Scientist: The target is the CASTOR ACT domain-containing protein from Intestinibaculum porci: MNINLIPDLMSVSTIADPSEVDFSQPYTFLSVSKENMTLICPMDYTPEHTILREDGWKGFKFADTLYTCNAGALSTISSVLDEAGIPIIMTSDVNMDYIFLKEEHFTKALYTLEQNGCKITNEMGDTTA

The starting antibody Fv, numbered sequentially along each chain, is: VH: EVQLVESGGGLVQPGGSLRLSCAASGFTSSSPYLHWVRQAPGKGLEWVGLIYTRSGRTIYDPKFQDRATISADNSKNTAYLQMNSLRAEDTAVYYCARDFGLFIAYWGQGTLVTVSS VL: DIQMTQSPSSLSASVGDRVTITCRASRDIDGNLNWYQQKPGKAPKVLIYYAFFSVEGVPSRFSGSGSGTDYTLTISSLQPEDFATYYCLQDLGGRATFGQGTKVEIK

Backbone model:
């Protein structure tokens, strides 16, 4: 099963003003609750004024589980990472599922995923060059 | 077919400047990272720096920090290396290379810069 | 700034030999290490990324190992096409450093 690395180093932040967010950038996710606005975006595009900011996140993307292979591809990936003690954030759009984790866990995550039959590639599928 | 093509090499006098270009073609996705790497004749690889092409943020090896400038023109799919105050030890083949987040995957064939009086 | 010490600087070996090349970083790089092969007159080509993982199409005789500061590239049974120069590259935190290189020559 192929999982694509998001090449951008990501930031997870809490913001007060969504008008500061550049939604023209790829990999921009905003969650709005009654109490918080949480932004996940490429690190260099994080608004200047944040309530909290945590840089050093890495992301993976993979196709919607209905079309990728066996049932529960996202469930499988989240389970193996959880069993390895790797904290994650998950989100989705209509076509893709996304997992974000701290850079400090990235080498272990790669190893864990590869040991469980997942192949990590870049956006170009670089293993064919 | 993906390609990176360096240009702008040649003979330069000590104290002079170089301005190299790296033109990209055939990529189906934009790379956020472009690296410059050099290699003096008969010597090892030496990393010069990178540009995060999405924002223009640059990172340099401290050895080059004061005299190198990496830039990009995303409308032309082209990156540039400017180096000033050249010395004989800057004689090298200069490579550009693209990194999509796992490793430096695609390399140009290099352009030779010779610094000699 | 992270310093990389690669050893040996050169070695002579015969076809079929097991070859090991090591890199030591000046601090823990947590597996952020790649191995490159370069043949004369050519651009480098990546073999191993994140210390352990082979790029597709790389022969299985190439493997990477290590942790912390110490990393190893192993060629289990040297082939004629493997005579080349090998470099490690660390890229923790975005700033990268190559090792000095190891030239593998025919004995």
């Amino acid at each position: 099963m192929n999982i694509n690395l998001i090449p951008d180093l990501m930031s997870v932040s809490t913001i007060a003003d969504p008008s500061e967010v550049d939604f023209s950038q790829p990999y921009t996710f905003l969650s709005v609750s009654k109490e918080n606005m949480t932004l996940i975006c490429p690190m260099d595009y994080t608004p200047e004024h944040t309530i909290l900011r945590e840089d050093g996140w890495k992301g993976f993307k993979f196709a919607d589980t209905l079309y990728t292979c066996n049932a529960g591809a996202l469930s499988t990936i989240s389970s193996v990472l959880d069993e390895a003690g790797i904290p994650i954030i998950m989100t989705s759009d209509v076509n893709m599922d996304y997992i974000f984790l701290k850079e400090e866990h990235f080498t272990k995550a790669l190893y864990t995923l590869e040991q469980n039959g997942c192949k990590i590639t870049n956006e170009m599928g670089d293993t064919t060059a | 077919e993906v390609q990176l093509v360096e240009s702008g090499g040649g003979l330069v006098q000590p104290g002079g400047s170089l301005r190299l270009s790296c033109a990209a073609s055939g990529f189906t996705s934009s790379s956020p990272y472009l690296h410059w790497v050099r290699q003096a004749p008969g010597k090892g690889l030496e990393w010069v720096g990178l540009i995060y092409t999405r924002s223009g943020r640059t990172i340099y090896d401290p050895k080059f920090q004061d005299r190198a400038t990496i830039s990009a023109d995303n409308s032309k799919n082209t990156a540039y290396l400017q180096m000033n105050s050249l010395r004989a030890e800057d004689t090298a083949v200069y490579y550009c290379a693209r990194d999509f987040g796992l490793f430096i995957a695609y390399w140009g064939q290099g352009t030779l810069v010779t610094v000699s009086s | 700034d992270i310093q990389m010490t690669q050893s040996p600087s050169s070695l002579s070996a015969s076809v079929g030999d097991r070859v090991t090349i090591t890199c030591r970083a000046s601090r823990d790089i947590d597996g952020n290490l790649n191995w490159y092969q370069q043949k004369p007159g050519k651009a480098p080509k990546v073999l191993i990324y994140y210390a352990f993982f082979s790029v597709e199409g790389v022969p299985s005789r190439f493997s990477g190992s290590g942790s912390g500061t110490d990393y190893t590239l192993t060629i289990s049974s040297l082939q004629p096409e493997d005579f080349a120069t090998y470099y490690c590259l660390q890229d923790l935190g975005g700033r990268a450093t190559f090792g000095q290189g190891t030239k593998v020559e025919i004995k």

All structures and outcomes here are computed, and none is measured.

What does heavy-chain R54K/light-chain F53Y do?

Colleague: It ranks lower. Heavy-chain K54 keeps the CDR-H2 salt bridge to target D8 but loses arginine's contact with P26. Light-chain Y53, in CDR-L2, trades packing against target Y111 for a hydrogen bond to its backbone. Either loss could matter, and the parent sequence stays.

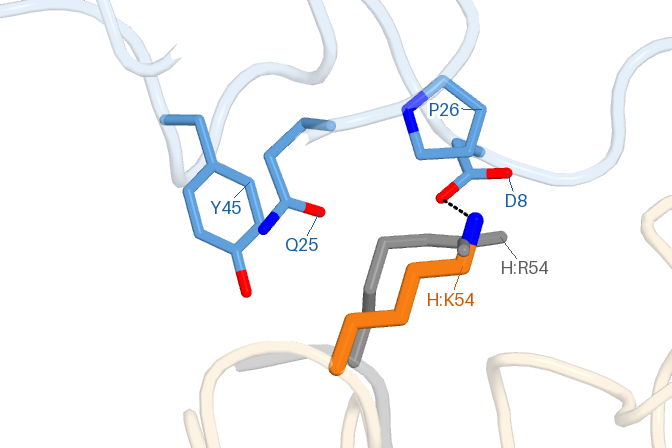
Heavy-chain R54K beside target D8, Q25, P26 and Y45, with the old side chain gray, the new one orange and target residues blue. Dashes in these pictures mark polar contacts in a single prediction; the text counts only contacts that most of the models share.

Scientist: And heavy-chain S55D/light-chain F53M?

Colleague: The pair ranks far lower, with no reliable pose to interpret. In the parent sequence, heavy-chain S55 hydrogen-bonds to target D44, so an aspartate might be repelled. Methionine also removes the light-chain ring lying against target L110, Y111 and E114.

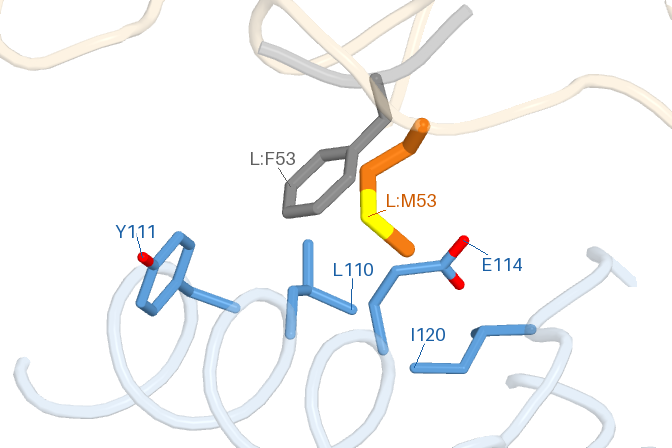
Light-chain F53M with target L110, Y111, E114 and I120.

Scientist: What about light-chain D30Y alone?

Colleague: Predicted affinity increases, and this becomes the parent sequence. The CDR-L1 residue keeps its backbone hydrogen bond to target T107 and now rests against E104. Replacing a negative charge with a ring plausibly suits this acidic end of the helix.

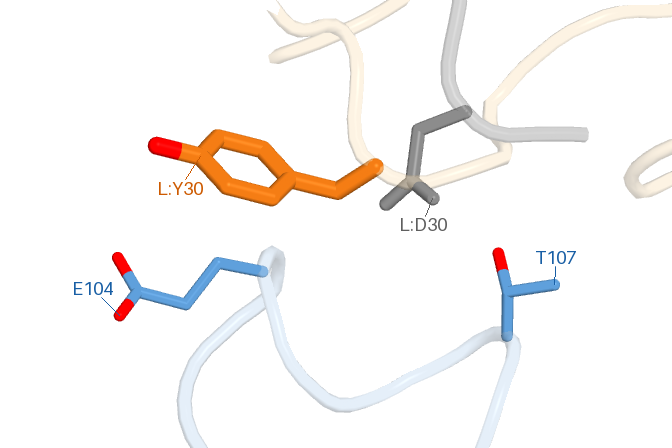
Light-chain D30Y with target E104 and T107.

Scientist: Next is heavy-chain G101W/light-chain F52Y.

Colleague: That ranks higher, and both substitutions carry forward. In CDR-H3, glycine offered only a backbone hydrogen bond to target K58, whereas tryptophan spreads across L5, I120, T121, N122 and T128. Light-chain Y52 adds target Y111 to its T107 contact. The added burial probably helps, though the pose shifts and neither substitution is isolated.

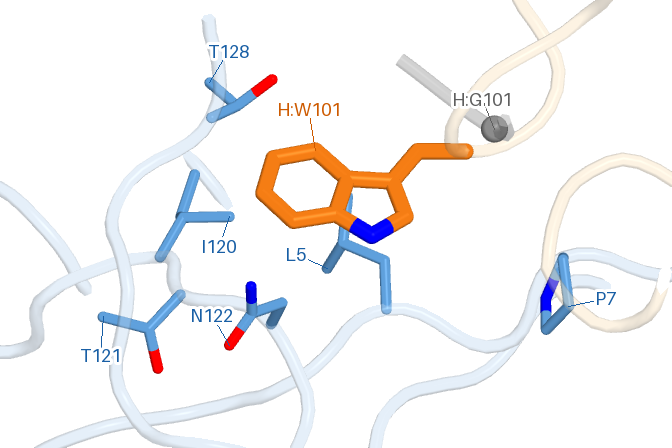
Heavy-chain G101W with target L5, P7, I120, T121, N122 and T128.

Scientist: How does light-chain Y50I/L92Y fare?

Colleague: There is a large decrease in predicted affinity. In CDR-L2, Y50 lay against target F106 and L110; isoleucine reaches T107 and L110 but misses F106. Light-chain position 92, in CDR-L3, touches target E103 as before. The pose moves, and heavy-chain Y33 loses its hydrogen bond to the target backbone.

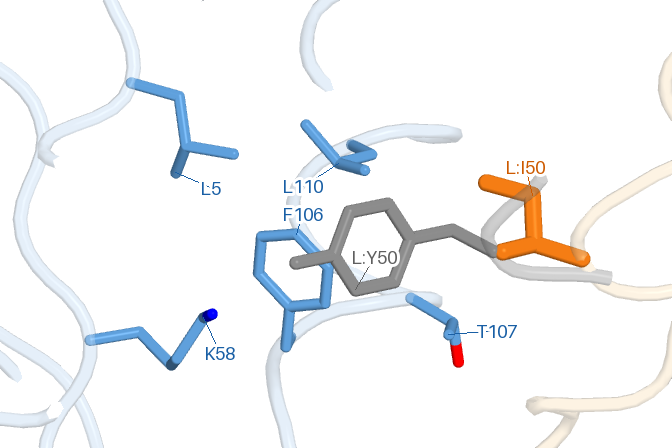
Light-chain Y50I with target L5, K58, F106, T107 and L110.

Scientist: And light-chain Y50Q/G94L?

Colleague: This round ranks lower, with a shifted pose. Glutamine only grazes target K58, F106 and T107, while leucine in CDR-L3 gains packing on target L9. Both replacements of light-chain Y50 give up ring packing, suggesting that the helix favors an aromatic here, though each has a companion substitution.

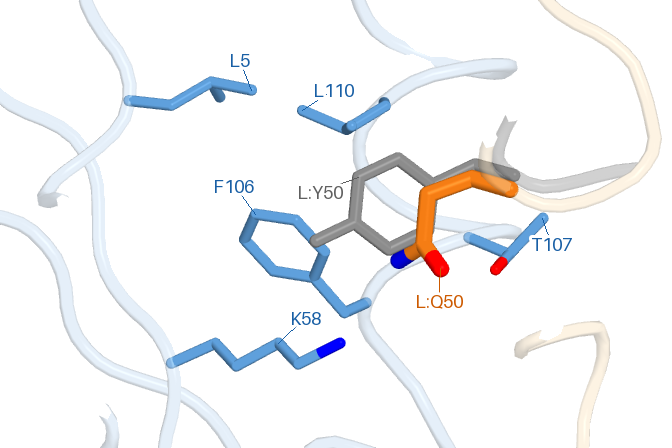
Light-chain Y50Q with target L5, K58, F106, T107 and L110.

Scientist: What does light-chain G94N do by itself?

Colleague: Predicted affinity is essentially unchanged, so the parent sequence stands. Glycine hardly reaches target L9, and asparagine merely brushes L9 and M43. There seems to be room here, but asparagine makes little use of it.

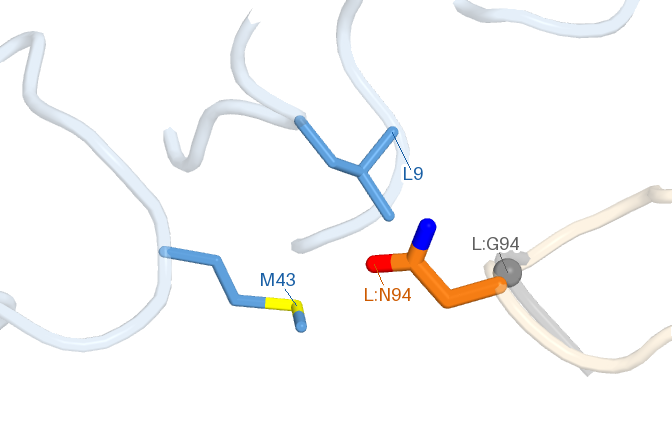
Light-chain G94N with target L9 and M43.

Scientist: Then heavy-chain L102D/light-chain L92F?

Colleague: Predicted affinity decreases. The CDR-H3 leucine nestled against target P7, D8, L9 and K58. Aspartate exchanges that packing for a salt bridge to K58, while light-chain N32 loses its hydrogen bond to the same lysine. Light-chain F92 still meets target E103. An ion pair may not repay the lost nonpolar contact.

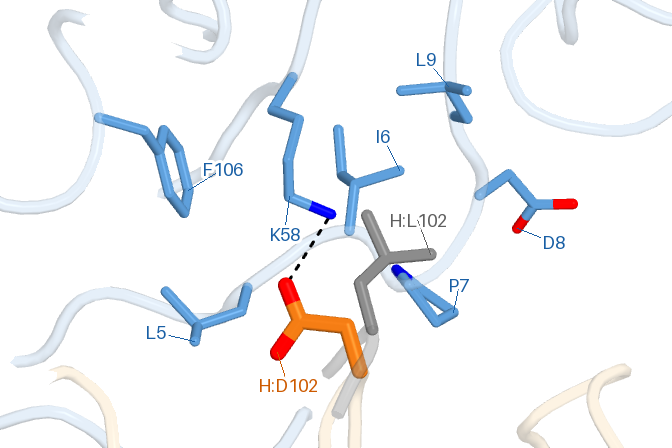
Heavy-chain L102D with target L5, I6, P7, D8, L9, K58 and F106.

Scientist: What happens with heavy-chain Y33E/light-chain G93L?

Colleague: The variant ranks lower. Glutamate loses the CDR-H1 tyrosine's hydrogen bond to the backbone of target L9, and CDR-H2 loses polar contacts with target D8 and D44. Another acid may be unwelcome near those two. Light-chain L93 keeps its backbone hydrogen bond to target E103 and adds packing there.

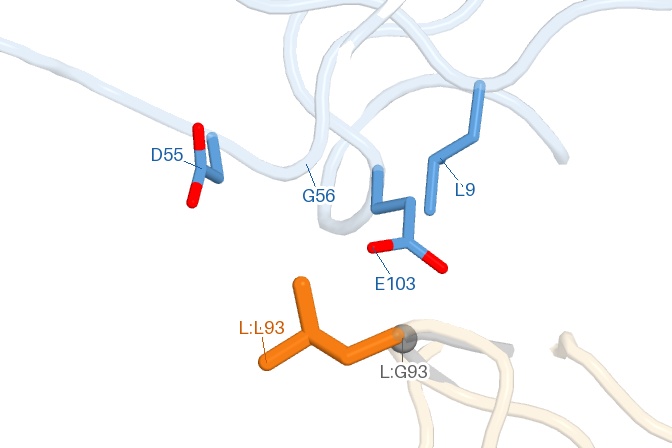
Light-chain G93L with target L9, D55, G56 and E103.

Scientist: How about heavy-chain Y52F/light-chain G31Y?

Colleague: Predicted affinity decreases sharply. Without its hydroxyl, heavy-chain position 52 in CDR-H2 cannot hydrogen-bond to target D8, and the salt bridge from heavy-chain R57 to target D44 also goes. Light-chain Y31 leans on target T107, but light-chain positions 30 and 31 both lose their backbone hydrogen bonds to it. Either site could be responsible.

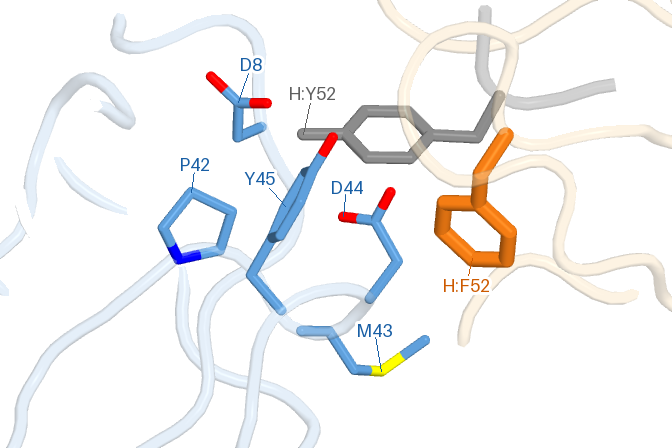
Heavy-chain Y52F with target D8, P42, M43, D44 and Y45.

Scientist: And heavy-chain R54P on its own?

Colleague: It ranks far lower and yields no trustworthy pose. Arginine supplied a salt bridge to target D8, packing on P26 and Y45, and a backbone hydrogen bond to Y45. Proline has neither the charge nor a backbone NH, and it may distort the loop.

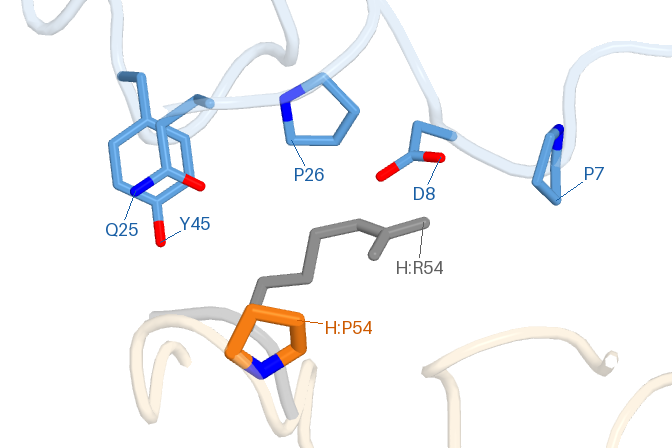
Heavy-chain R54P laid onto the earlier design's pose, with target P7, D8, Q25, P26 and Y45.

Scientist: What comes of heavy-chain Y106T/light-chain A51V?

Colleague: An increase in predicted affinity makes this the parent sequence. In CDR-L2, valine reaches target T107, where alanine made no lasting contact. Heavy-chain Y106 only skimmed target A129, so threonine gives up little by losing touch. Heavy-chain W101 also gains a hydrogen bond to the backbone of target L5, although light-chain Y30 loses its own to T107. A snugger fit is plausible, but the credit belongs to the pair.

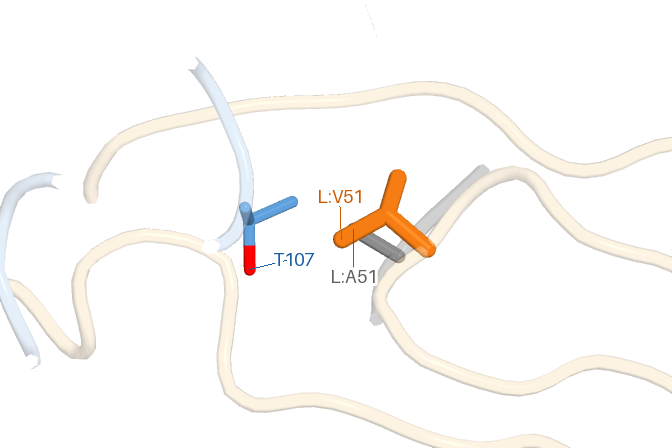
Light-chain A51V with target T107.

Scientist: Now heavy-chain W101E/light-chain Y52F?

Colleague: That ranks much lower. Glutamate retains only packing on target L5, losing the backbone hydrogen bond and the contacts with I120, T121 and N122. Light-chain F52 still covers target T107 and Y111, so losing tryptophan is the likelier cause.

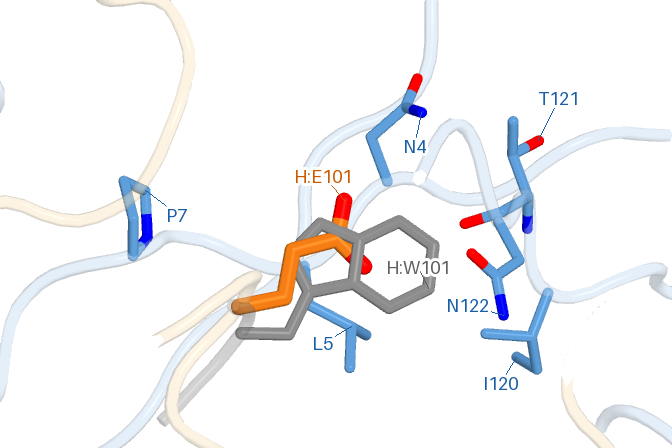
Heavy-chain W101E with target N4, L5, P7, I120, T121 and N122.

Scientist: What about heavy-chain L102Q?

Colleague: Predicted affinity decreases. Glutamine keeps most of leucine's contacts and adds hydrogen bonds to the backbone of target I6, P7 and D8. Those bonds may not repay the cost of stripping water from a polar group. Together with the aspartate result, this suggests a nonpolar preference.

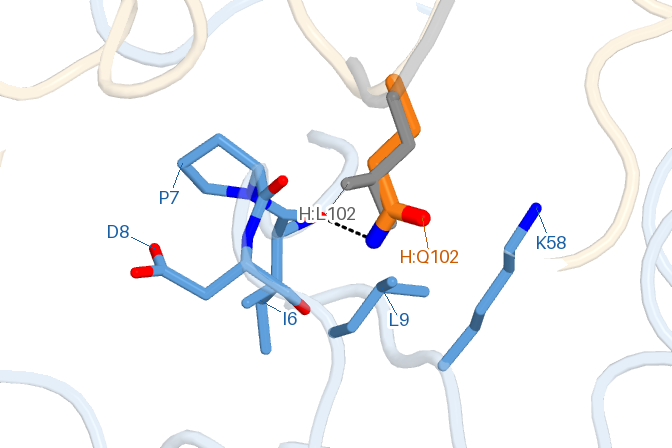
Heavy-chain L102Q with target I6, P7, D8, L9 and K58.

Scientist: And heavy-chain Y52H/light-chain Y49L?

Colleague: They rank far lower. Histidine keeps the hydrogen bond to target D8 and adds one to D44, but heavy-chain S55 loses its bond to D44, and heavy-chain R54 its packing on target P26 and Y45. Light-chain position 49, in the framework, scarcely meets the target either way. Disturbed neighbors may contribute, but the contacts don't fully explain so large a drop.

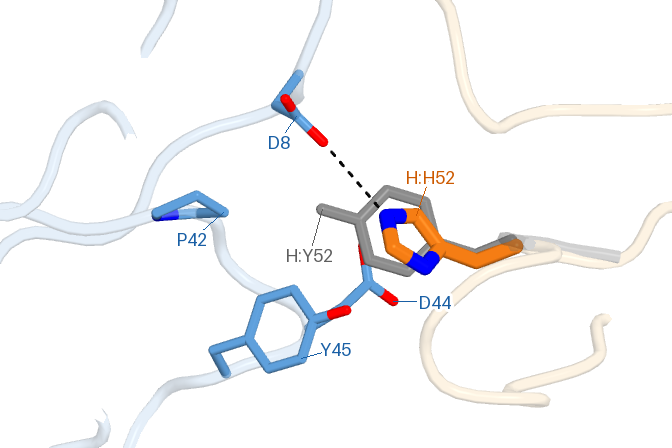
Heavy-chain Y52H with target D8, P42, D44 and Y45.

Scientist: Which design is best overall?

Colleague: The one carrying heavy-chain G101W/Y106T and light-chain D30Y/A51V/F52Y. It ranks far higher than the start, with a confidently predicted interface.

Its sequence is: VH: EVQLVESGGGLVQPGGSLRLSCAASGFTSSSPYLHWVRQAPGKGLEWVGLIYTRSGRTIYDPKFQDRATISADNSKNTAYLQMNSLRAEDTAVYYCARDFWLFIATWGQGTLVTVSS VL: DIQMTQSPSSLSASVGDRVTITCRASRDIYGNLNWYQQKPGKAPKVLIYYVYFSVEGVPSRFSGSGSGTDYTLTISSLQPEDFATYYCLQDLGGRATFGQGTKVEIK

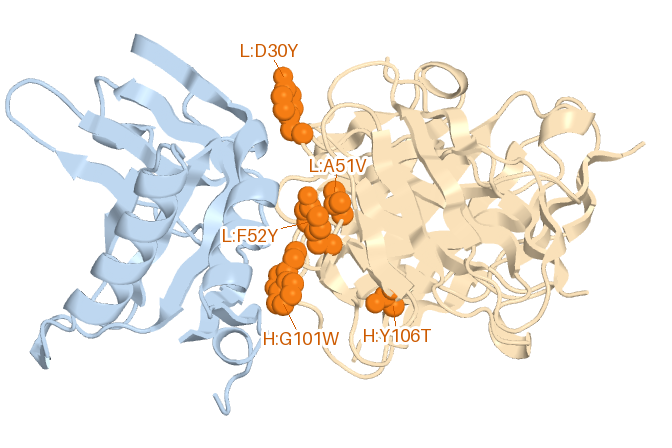
The final complex, target pale blue and binder pale orange, with side chains that differ from the start as orange spheres.

Scientist: So what does this target want from a binder?

Colleague: Around target D8 and D44, the predictions favor hydrogen-bond donors and positive charges: heavy-chain Y52, R54, S55 and R57, with Y33 reaching the target's L9 backbone. They favor tryptophan at heavy-chain 101, spanning target L5 and I120 to N122, and nonpolar leucine at heavy-chain 102, against target P7 to L9.

Along the target helix from E103 to E114, they favor aromatics at light-chain 30, 50, 52 and 53, with glycine at 31 and valine at 51. Light-chain 94 tolerates asparagine.

They argue against proline at heavy-chain 54, polar replacements at heavy-chain 102, acids near the target's acidic residues, and giving up well-packed rings. Many of these preferences come from paired substitutions, so the evidence is clearest for light-chain Y30 and heavy-chain R54 and L102.